Engineer: The target is a DUF6173 family protein from Paracoccus: MPAISPDKAICAEAEQAAMLYAAEEVFNHILGRVKAFQAQLPEDHELGLQLADMGAGQALHVRGMSYKNPNIIEFSGMLNGAQQVLIIQHISQLSFLLIAVPPPADQKPYRIGFGADL

The starting minibinder is: NNGDSEEERKERLIEAVRENYEMMARQVDRIKKELDALVKELEEAEEKVEKDPSEENLKRFREVRKEEGIVYVHYKRMSASAEEVLKELEELQ

Backbone model:
């Protein structure tokens, strides 16, 4: 049986934590970037999300985000401002743009919050 | 009147980063409470092994020690991330 290298033994607990809580850690990072991006949006635009697989001109109007440990992130909203969708992704496959989009017709721009009255 | 000056955009960014830090700090606090509970559970498991070193008590002690170590590392990682956001906030102000 080969000896366990010192580097591998030193990282064992960190590696397990990275496996079990990875979605939570990635989610918190992305949410922070989302909020910062939102703060810089034009007053008449809201947050859109465009996956790498989406065609040009398509965007999810983001209404919510969530995660499920160890490795799932979800985005909810309206595709092209109309169709309700839920995007479910493994954290290893995340590749998307945050973009500014005009809100759906006759609606005010939406801003993602962190919950009630914080 | 222009409602979107450079100063207004910066203030919105500062508020967003502050809100992010506050959210992360609450998450770190939740993890710390879980860690504190595990430390107490570990102390109890250790005491049981000292009184009765049965296979069942030894197995429980090892399980709690492992879980405490995992949650401790998660706590450290989330705390470091929160500190990075706090540094960003301080640099903006």
């Amino acid at each position: 049986m080969p000896a366990i290298s010192p580097d591998k033994a030193i990282c064992a607990e960190a590696e397990q934590a990275a496996m079990l809580y990875a979605a939570e850690e990635v989610f918190n990072h992305i949410l922070g970037r989302v909020k910062a991006f939102q703060a810089q949006l034009p007053e008449d635009h809201e947050l859109g999300l465009q996956l790498a697989d989406m065609g040009a001109g398509q965007a999810l109007h983001v209404r919510g985000m969530s995660y499920k440990n160890p490795n799932i992130i979800e985005f909810s909203g309206m595709l092209n401002g109309a169709q309700q969708v839920l995007i479910i992704q493994h954290i290893s496959q995340l590749s998307f743009l945050l973009i500014a989009v005009p809100p759906p017709a006759d609606q005010k721009p939406y801003r993602i919050g962190f919950g009630a009255d914080l | 009147n222009n409602g979107d000056s450079e100063e207004e955009r910066k203030e919105r960014l500062i508020e967003a980063v502050r809100e992010n830090y506050e959210m992360m700090a609450r998450q770190v606090d939740r993890i710390k409470k879980e860690l504190d509970a595990l430390v107490k559970e570990l102390e109890e498991a250790e005491e049981k092994v000292e009184k009765d070193p049965s296979e069942e008590n030894l197995k429980r002690f090892r399980e709690v020690r492992k879980e405490e170590g995992i949650v401790y590392v998660h706590y450290k990682r989330m705390s470091a991330s929160a500190e990075e956001v706090l540094k960003e906030l301080e640099e903006l102000q």

All structures and effects here come from computation, not experiment.

Binder R26 has no steady target contact, and I31 only grazes target E24. Should R26H+I31E be considered a gain-of-binding mutant?

Analyst: No, it is predicted to lose binding. Neither new residue holds a contact, and binder H74 loses its hydrogen bond to target E25. A glutamate near target E24 may be repelled, but the two effects cannot be separated. The starting design remains the reference, our best so far.

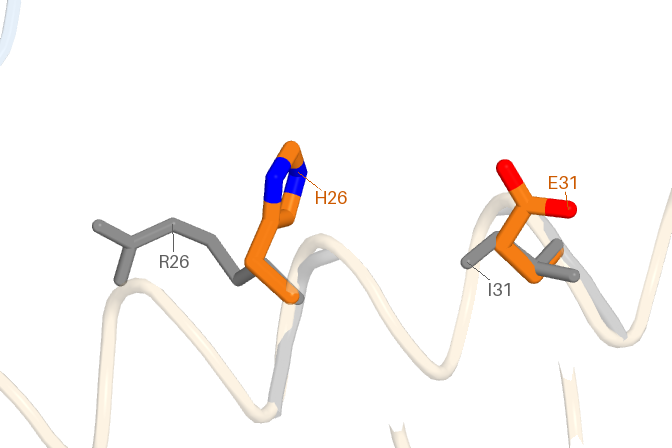
R26H+I31E, with old side chains gray and new ones orange; target residues, blue in close-ups, are too distant to appear. These views use one predicted model apiece and draw its polar contacts as dashes; the discussion ignores those that don't recur across predictions.

Engineer: Binder L13 rests on target A36, while H74 lies against target Y21, E24 and E25. Does L13Y+H74Q sacrifice binding strength?

Analyst: Yes, predicted strength drops. Y13 adds a hydrogen bond to target R33, but Q74 only brushes target A18 and Y21, and the binder shifts. Losing the histidine's contacts may outweigh the new bond.

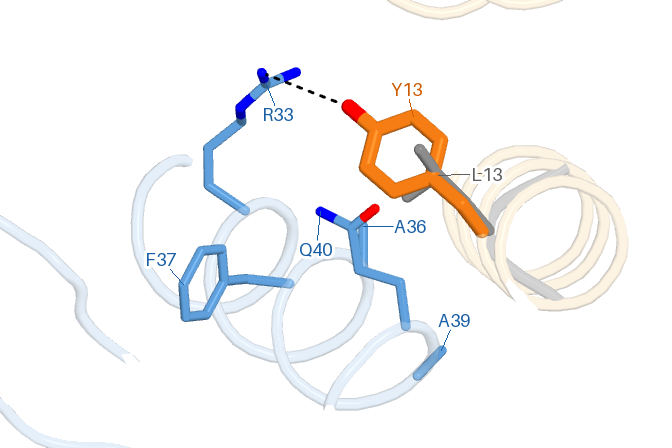
L13Y beside target R33, A36 and Q40.

Engineer: V73, in the binder's second helix, touches target E13, A14 and A17. Does binding survive V73Q intact?

Analyst: Yes, and it is predicted to improve, making this the reference. Q73 keeps target E13 and A14, while binder I70 trades target L20 for E13. A polar amide may suit the glutamate's surroundings better than valine does.

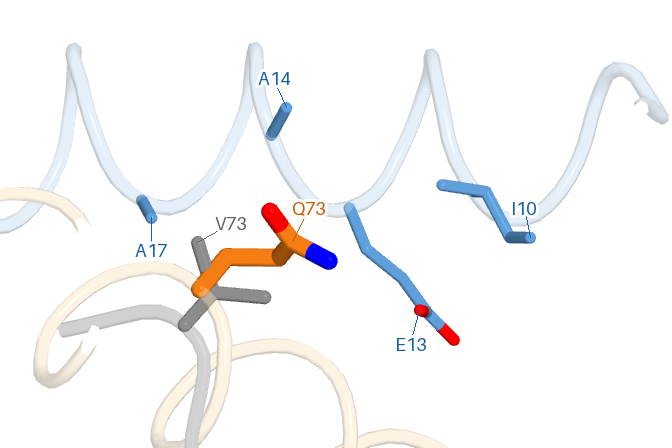
V73Q among target I10, E13, A14 and A17.

Engineer: Binder G69 hardly reaches target E13. Would G69F make a stronger or weaker binder?

Analyst: Weaker, by prediction. F69 meets target A14, but the binder's first helix loses contacts with target K35 and F114. Bulk here may disturb how the other helix sits.

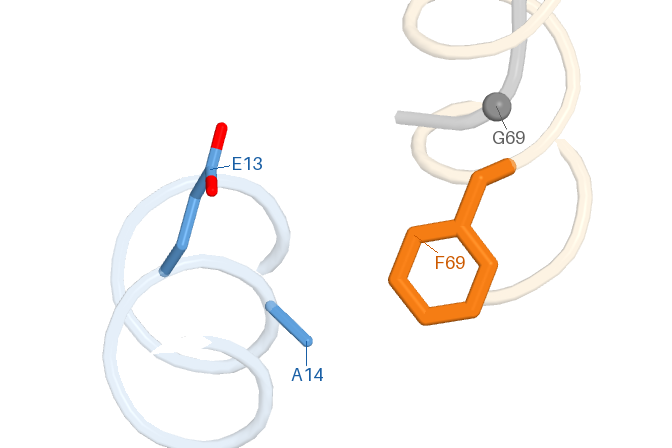
G69F with target E13 and A14.

Engineer: Binder D4, in the N-terminal loop, sits near the like-charged target E43. Is D4E a gain-of-binding mutant?

Analyst: No, the computed effect is neutral, so it is not kept. E4 has no steady contact, and binder Q27 gains a hydrogen bond to target E24. The nearby like charge probably costs little.

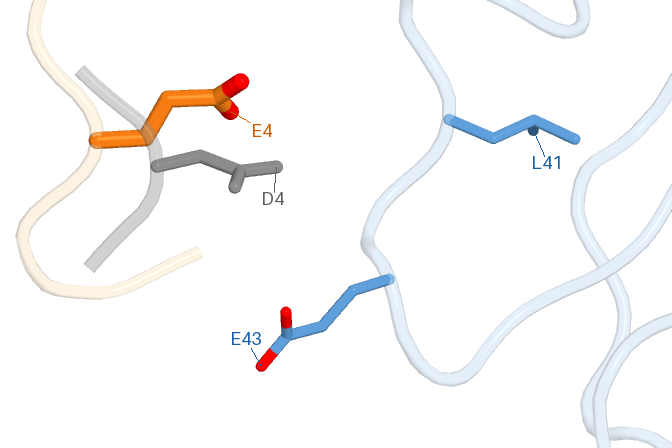
D4E with target L41 and E43.

Engineer: Binder E19, in the first helix, forms a salt bridge with target K35 and touches target F114. Does E19G sacrifice strength?

Analyst: No, predicted strength is preserved, and the reference stands. The G19 backbone hydrogen-bonds to target K35, suggesting the salt bridge is dispensable.

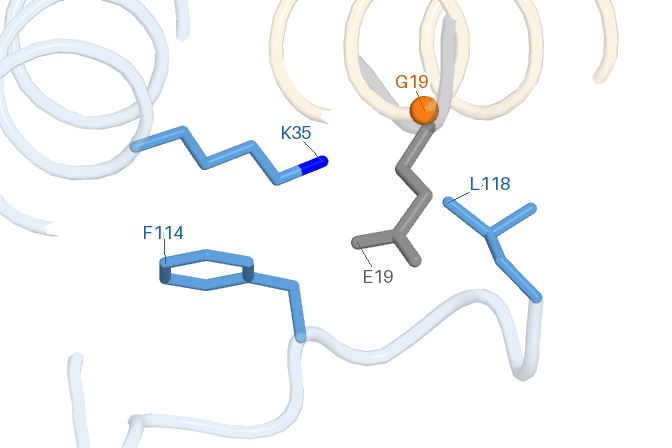
E19G near target K35, F114 and L118.

Engineer: Binder M78 skims target E24, E25 and N28. Does binding survive M78I intact?

Analyst: Yes, intact in the model, with no gain to carry forward. I78 still only skims target E25 and N28, so one loose hydrophobic contact seems to replace another.

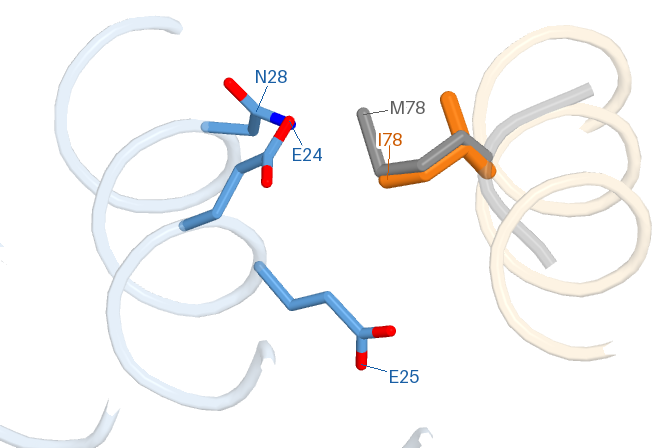
M78I facing target E24, E25 and N28.

Engineer: Binder M24 grazes target N28, and I70 sits against target E13, Q16 and A17. Would you call M24Y+I70L stronger or weaker?

Analyst: Stronger, as modelled, and it becomes the reference. Y24 settles against target N28, and L70 keeps target Q16 and A17. Binder R30 gains a salt bridge with target E24, while binder Q27 loses its hydrogen bond to target N28. The ring may fill spare space, though neither mutation can be credited alone.

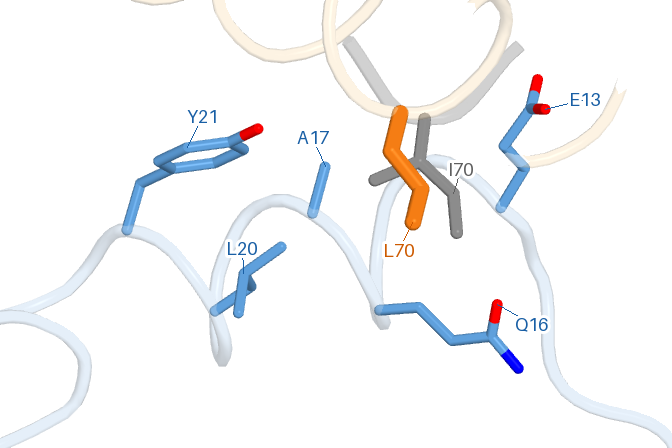
I70L among target E13, Q16, A17, L20 and Y21.

Engineer: Binder A16 nestles against target K35, and G69 scarcely meets target E13. Should A16S+G69Y count as gaining binding?

Analyst: No, the predicted loss is large. S16 only brushes target K35. Y69 presses on target I10 and E13 and hydrogen-bonds to the former's backbone, while binder Q73 loses target E13. As with G69F, a ring may crowd this spot, and the serine may contribute too.

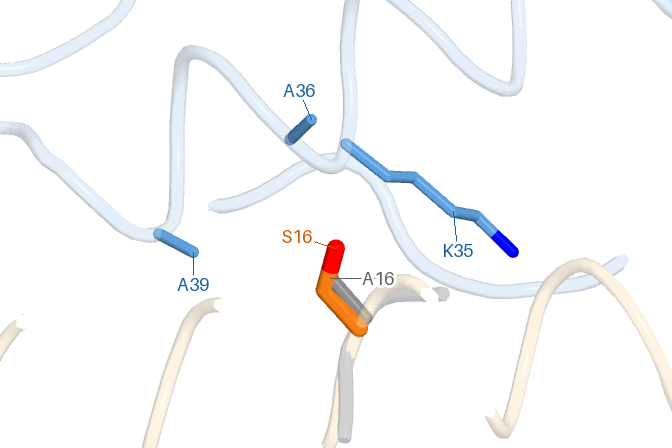
A16S beside target K35, A36 and A39.

Engineer: Binder R77 touches target A18 and forms a salt bridge with target E25, while M78 makes only glancing contacts. Does R77A+M78F sacrifice strength?

Analyst: Yes, computed strength falls. F78 lies against target E24, E25 and N28, but A77 hardly reaches the target. The added packing apparently cannot replace the charge pair.

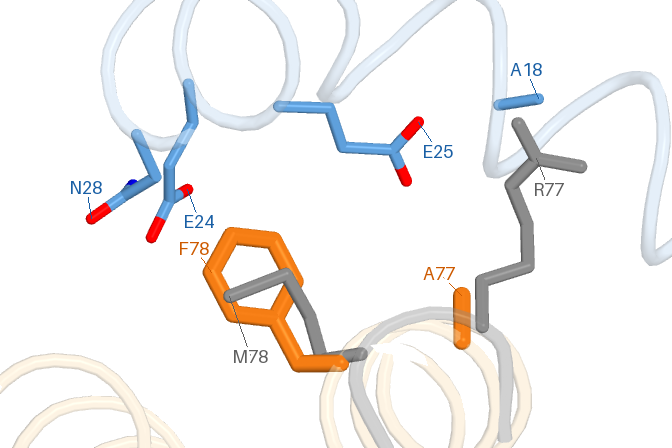
R77A+M78F with target A18, E24, E25 and N28.

Engineer: The reference still pairs binder R77 with target E25. Does binding survive R77Y intact?

Analyst: No, it is predicted to weaken sharply. Y77 loses target A18 and merely grazes target E25. This single mutation suggests that arginine's reach and positive charge matter at this acidic patch.

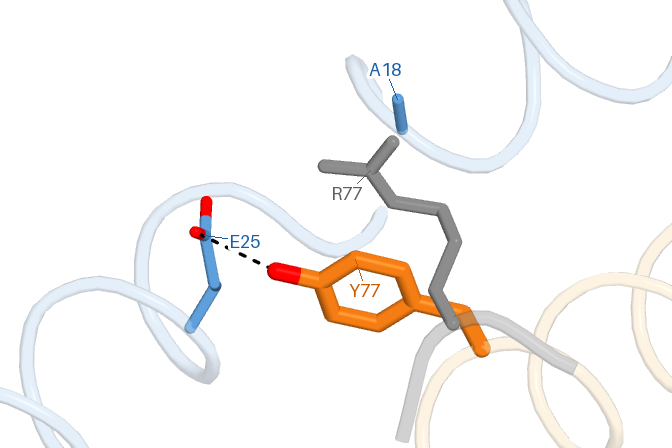
R77Y with target A18 and E25.

Engineer: Binder N1 brushes target D44. Would N1H bind more strongly or more weakly?

Analyst: Neither; predicted binding is comparable. H1 has no steady contact, as might be expected at a loose chain end.

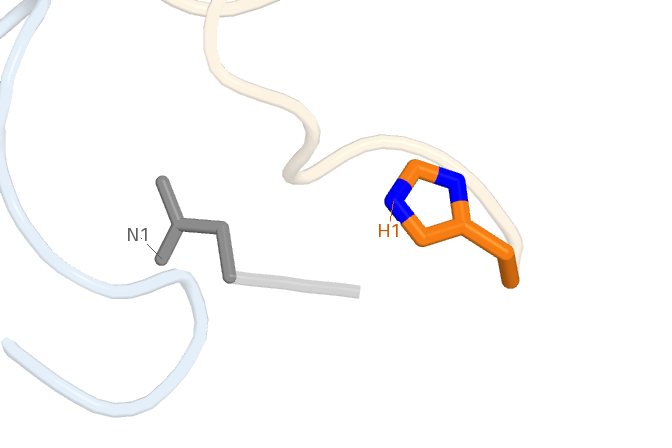
N1H, with no target residue close enough to show.

Engineer: Binder L13 leans on target A36. Should L13F be considered a gain-of-binding mutant?

Analyst: No, it is neutral in the prediction. F13 rests on the same alanine, so leucine seems large enough already.

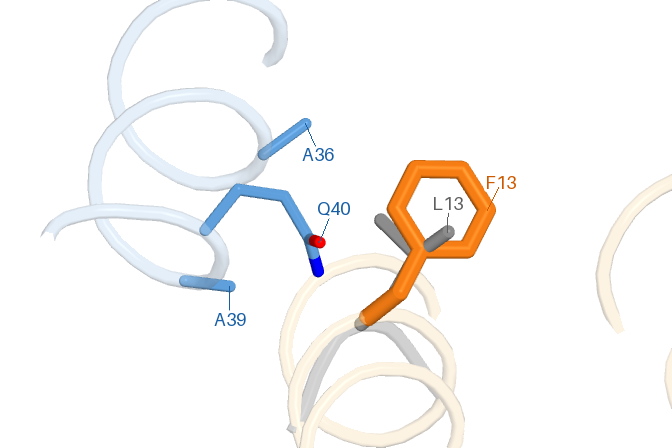
L13F near target A36, A39 and Q40.

Engineer: Binder N2 lightly touches target E43. Does N2S cost any strength?

Analyst: No, modelled strength is preserved. S2 makes no lasting contact, so the asparagine probably contributes little.

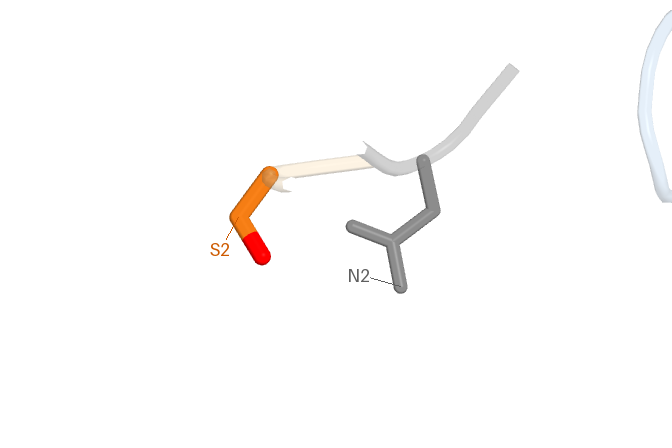
N2S, with no target residue in drawing range.

Engineer: Binder N20, in the first helix, just reaches target N28 and G32. Does binding survive N20Y intact?

Analyst: No, predicted binding weakens. Y20 lies against both residues and hydrogen-bonds to the backbone of target N28. These added contacts do not explain the loss.

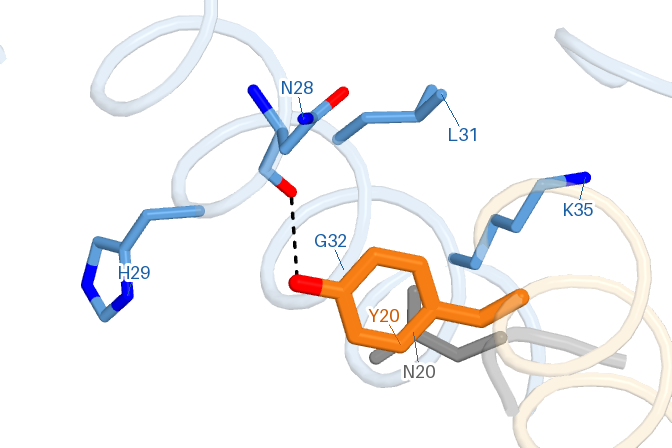
N20Y among target N28, H29, L31, G32 and K35.

Engineer: Binder N2 grazes target E43, and V71 grazes target Y21. Would N2R+V71F be stronger or weaker?

Analyst: Neither, by prediction. R2 forms no salt bridge, and although F71 meets target Y21, that aromatic contact brings no evident benefit.

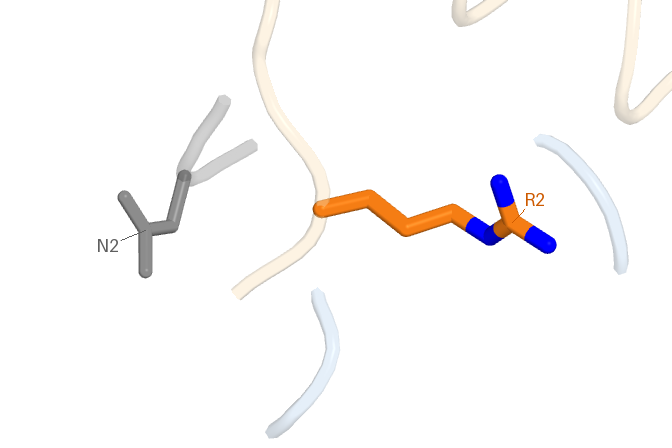
N2R, with no target residue near enough to draw.

Engineer: Binder N20 skims target N28 and G32, while A82 has no steady contact. Is N20H+A82V a gain-of-binding mutant?

Analyst: No, computed binding is about level, so the reference is unchanged. H20 hydrogen-bonds to the target N28 backbone and touches target L31 and G32, while V82 stays uninvolved. Binder R30 loses its salt bridge, perhaps offsetting those gains.

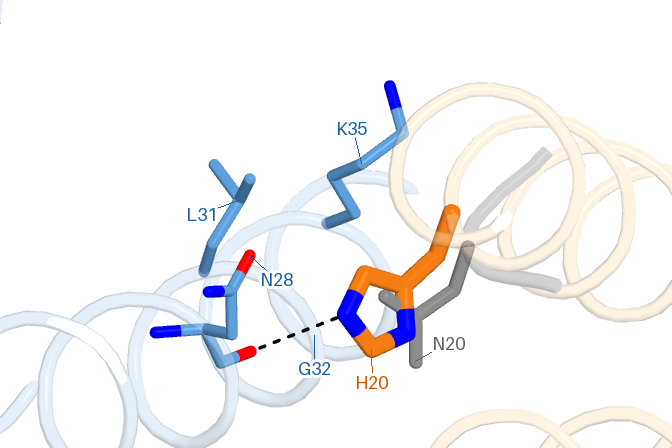
N20H beside target N28, L31, G32 and K35.

Engineer: Binder E19 pairs with target K35, and M23 rests on target F114 and L118. Does E19S+M23Y sacrifice strength?

Analyst: No, predicted strength improves, and this becomes the reference. S19 hydrogen-bonds to target K35 and the target G113 backbone, and touches target F114. Y23 hydrogen-bonds to target N28 and lies against target L31 and L118. Together they seem to grip both the target's helix and its C-terminal loop, though their separate shares are unknown.

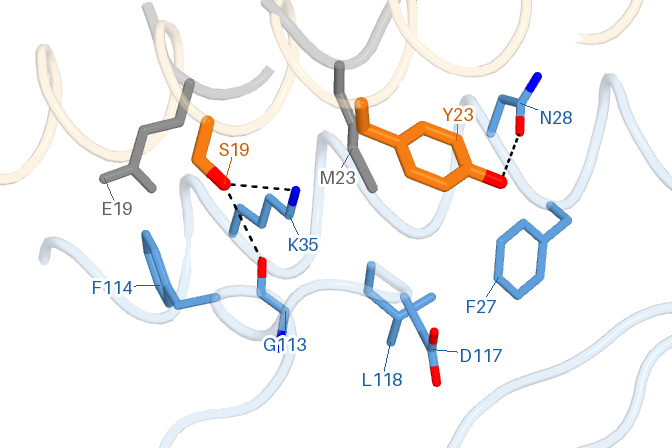
E19S+M23Y with target N28, K35, G113, F114 and L118.

Engineer: Binder N1 now brushes target E43. Does binding survive N1G intact?

Analyst: Yes, it is predicted to hold without improving. G1 has no steady contact, and binder S19 loses its packing against target F114 at no apparent cost.

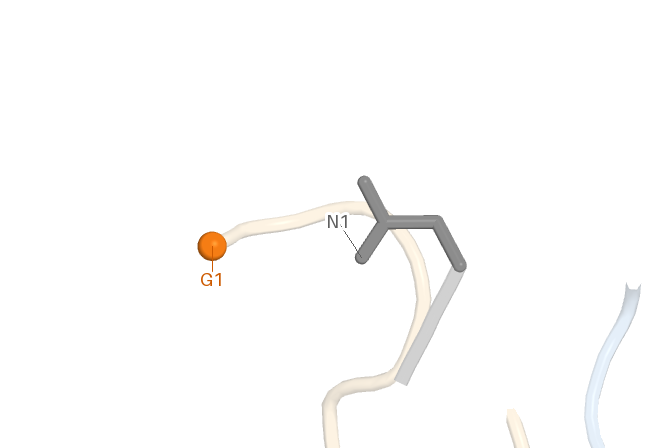
N1G, with no target residue close enough to appear.

Engineer: Which design is best overall?

Analyst: The one carrying V73Q+M24Y+I70L+E19S+M23Y. It has a confidently modelled interface and is predicted to bind far better than the start: NNGDSEEERKERLIEAVRSNYEYYARQVDRIKKELDALVKELEEAEEKVEKDPSEENLKRFREVRKEEGLVYQHYKRMSASAEEVLKELEELQ

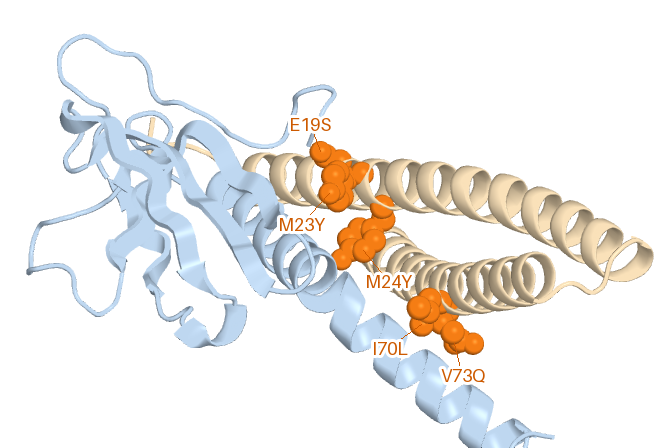
The final complex, with the target pale blue, the binder pale orange and the mutated side chains as orange spheres.

Engineer: What does this target want from a binder?

Analyst: The predictions favor two helices laid along the target's helical stretch from E13 to Q40. On the binder's first helix, R9 and R12 hydrogen-bond to target Q40 and A39, while L13 and a small A16 fit against target A36 and K35. A small polar serine at binder position 19, together with tyrosine at 23, links that helix to the target's C-terminal loop. Binder Y24 against target N28 is favored jointly with an aliphatic L70 against target Q16 and A17.

On the second helix, the predictions favor a polar Q73 beside target E13 and keeping H74 against target Y21 and E24. The acidic target E24 and E25 are matched by positive charges from binder R30 and R77, with the clearest evidence for R77.

They disfavor replacing R77, putting aromatic rings at binder G69, or placing tyrosine at binder position 20. Mutations in the binder's N-terminal loop change little, and extra contacts alone do not ensure stronger predicted binding.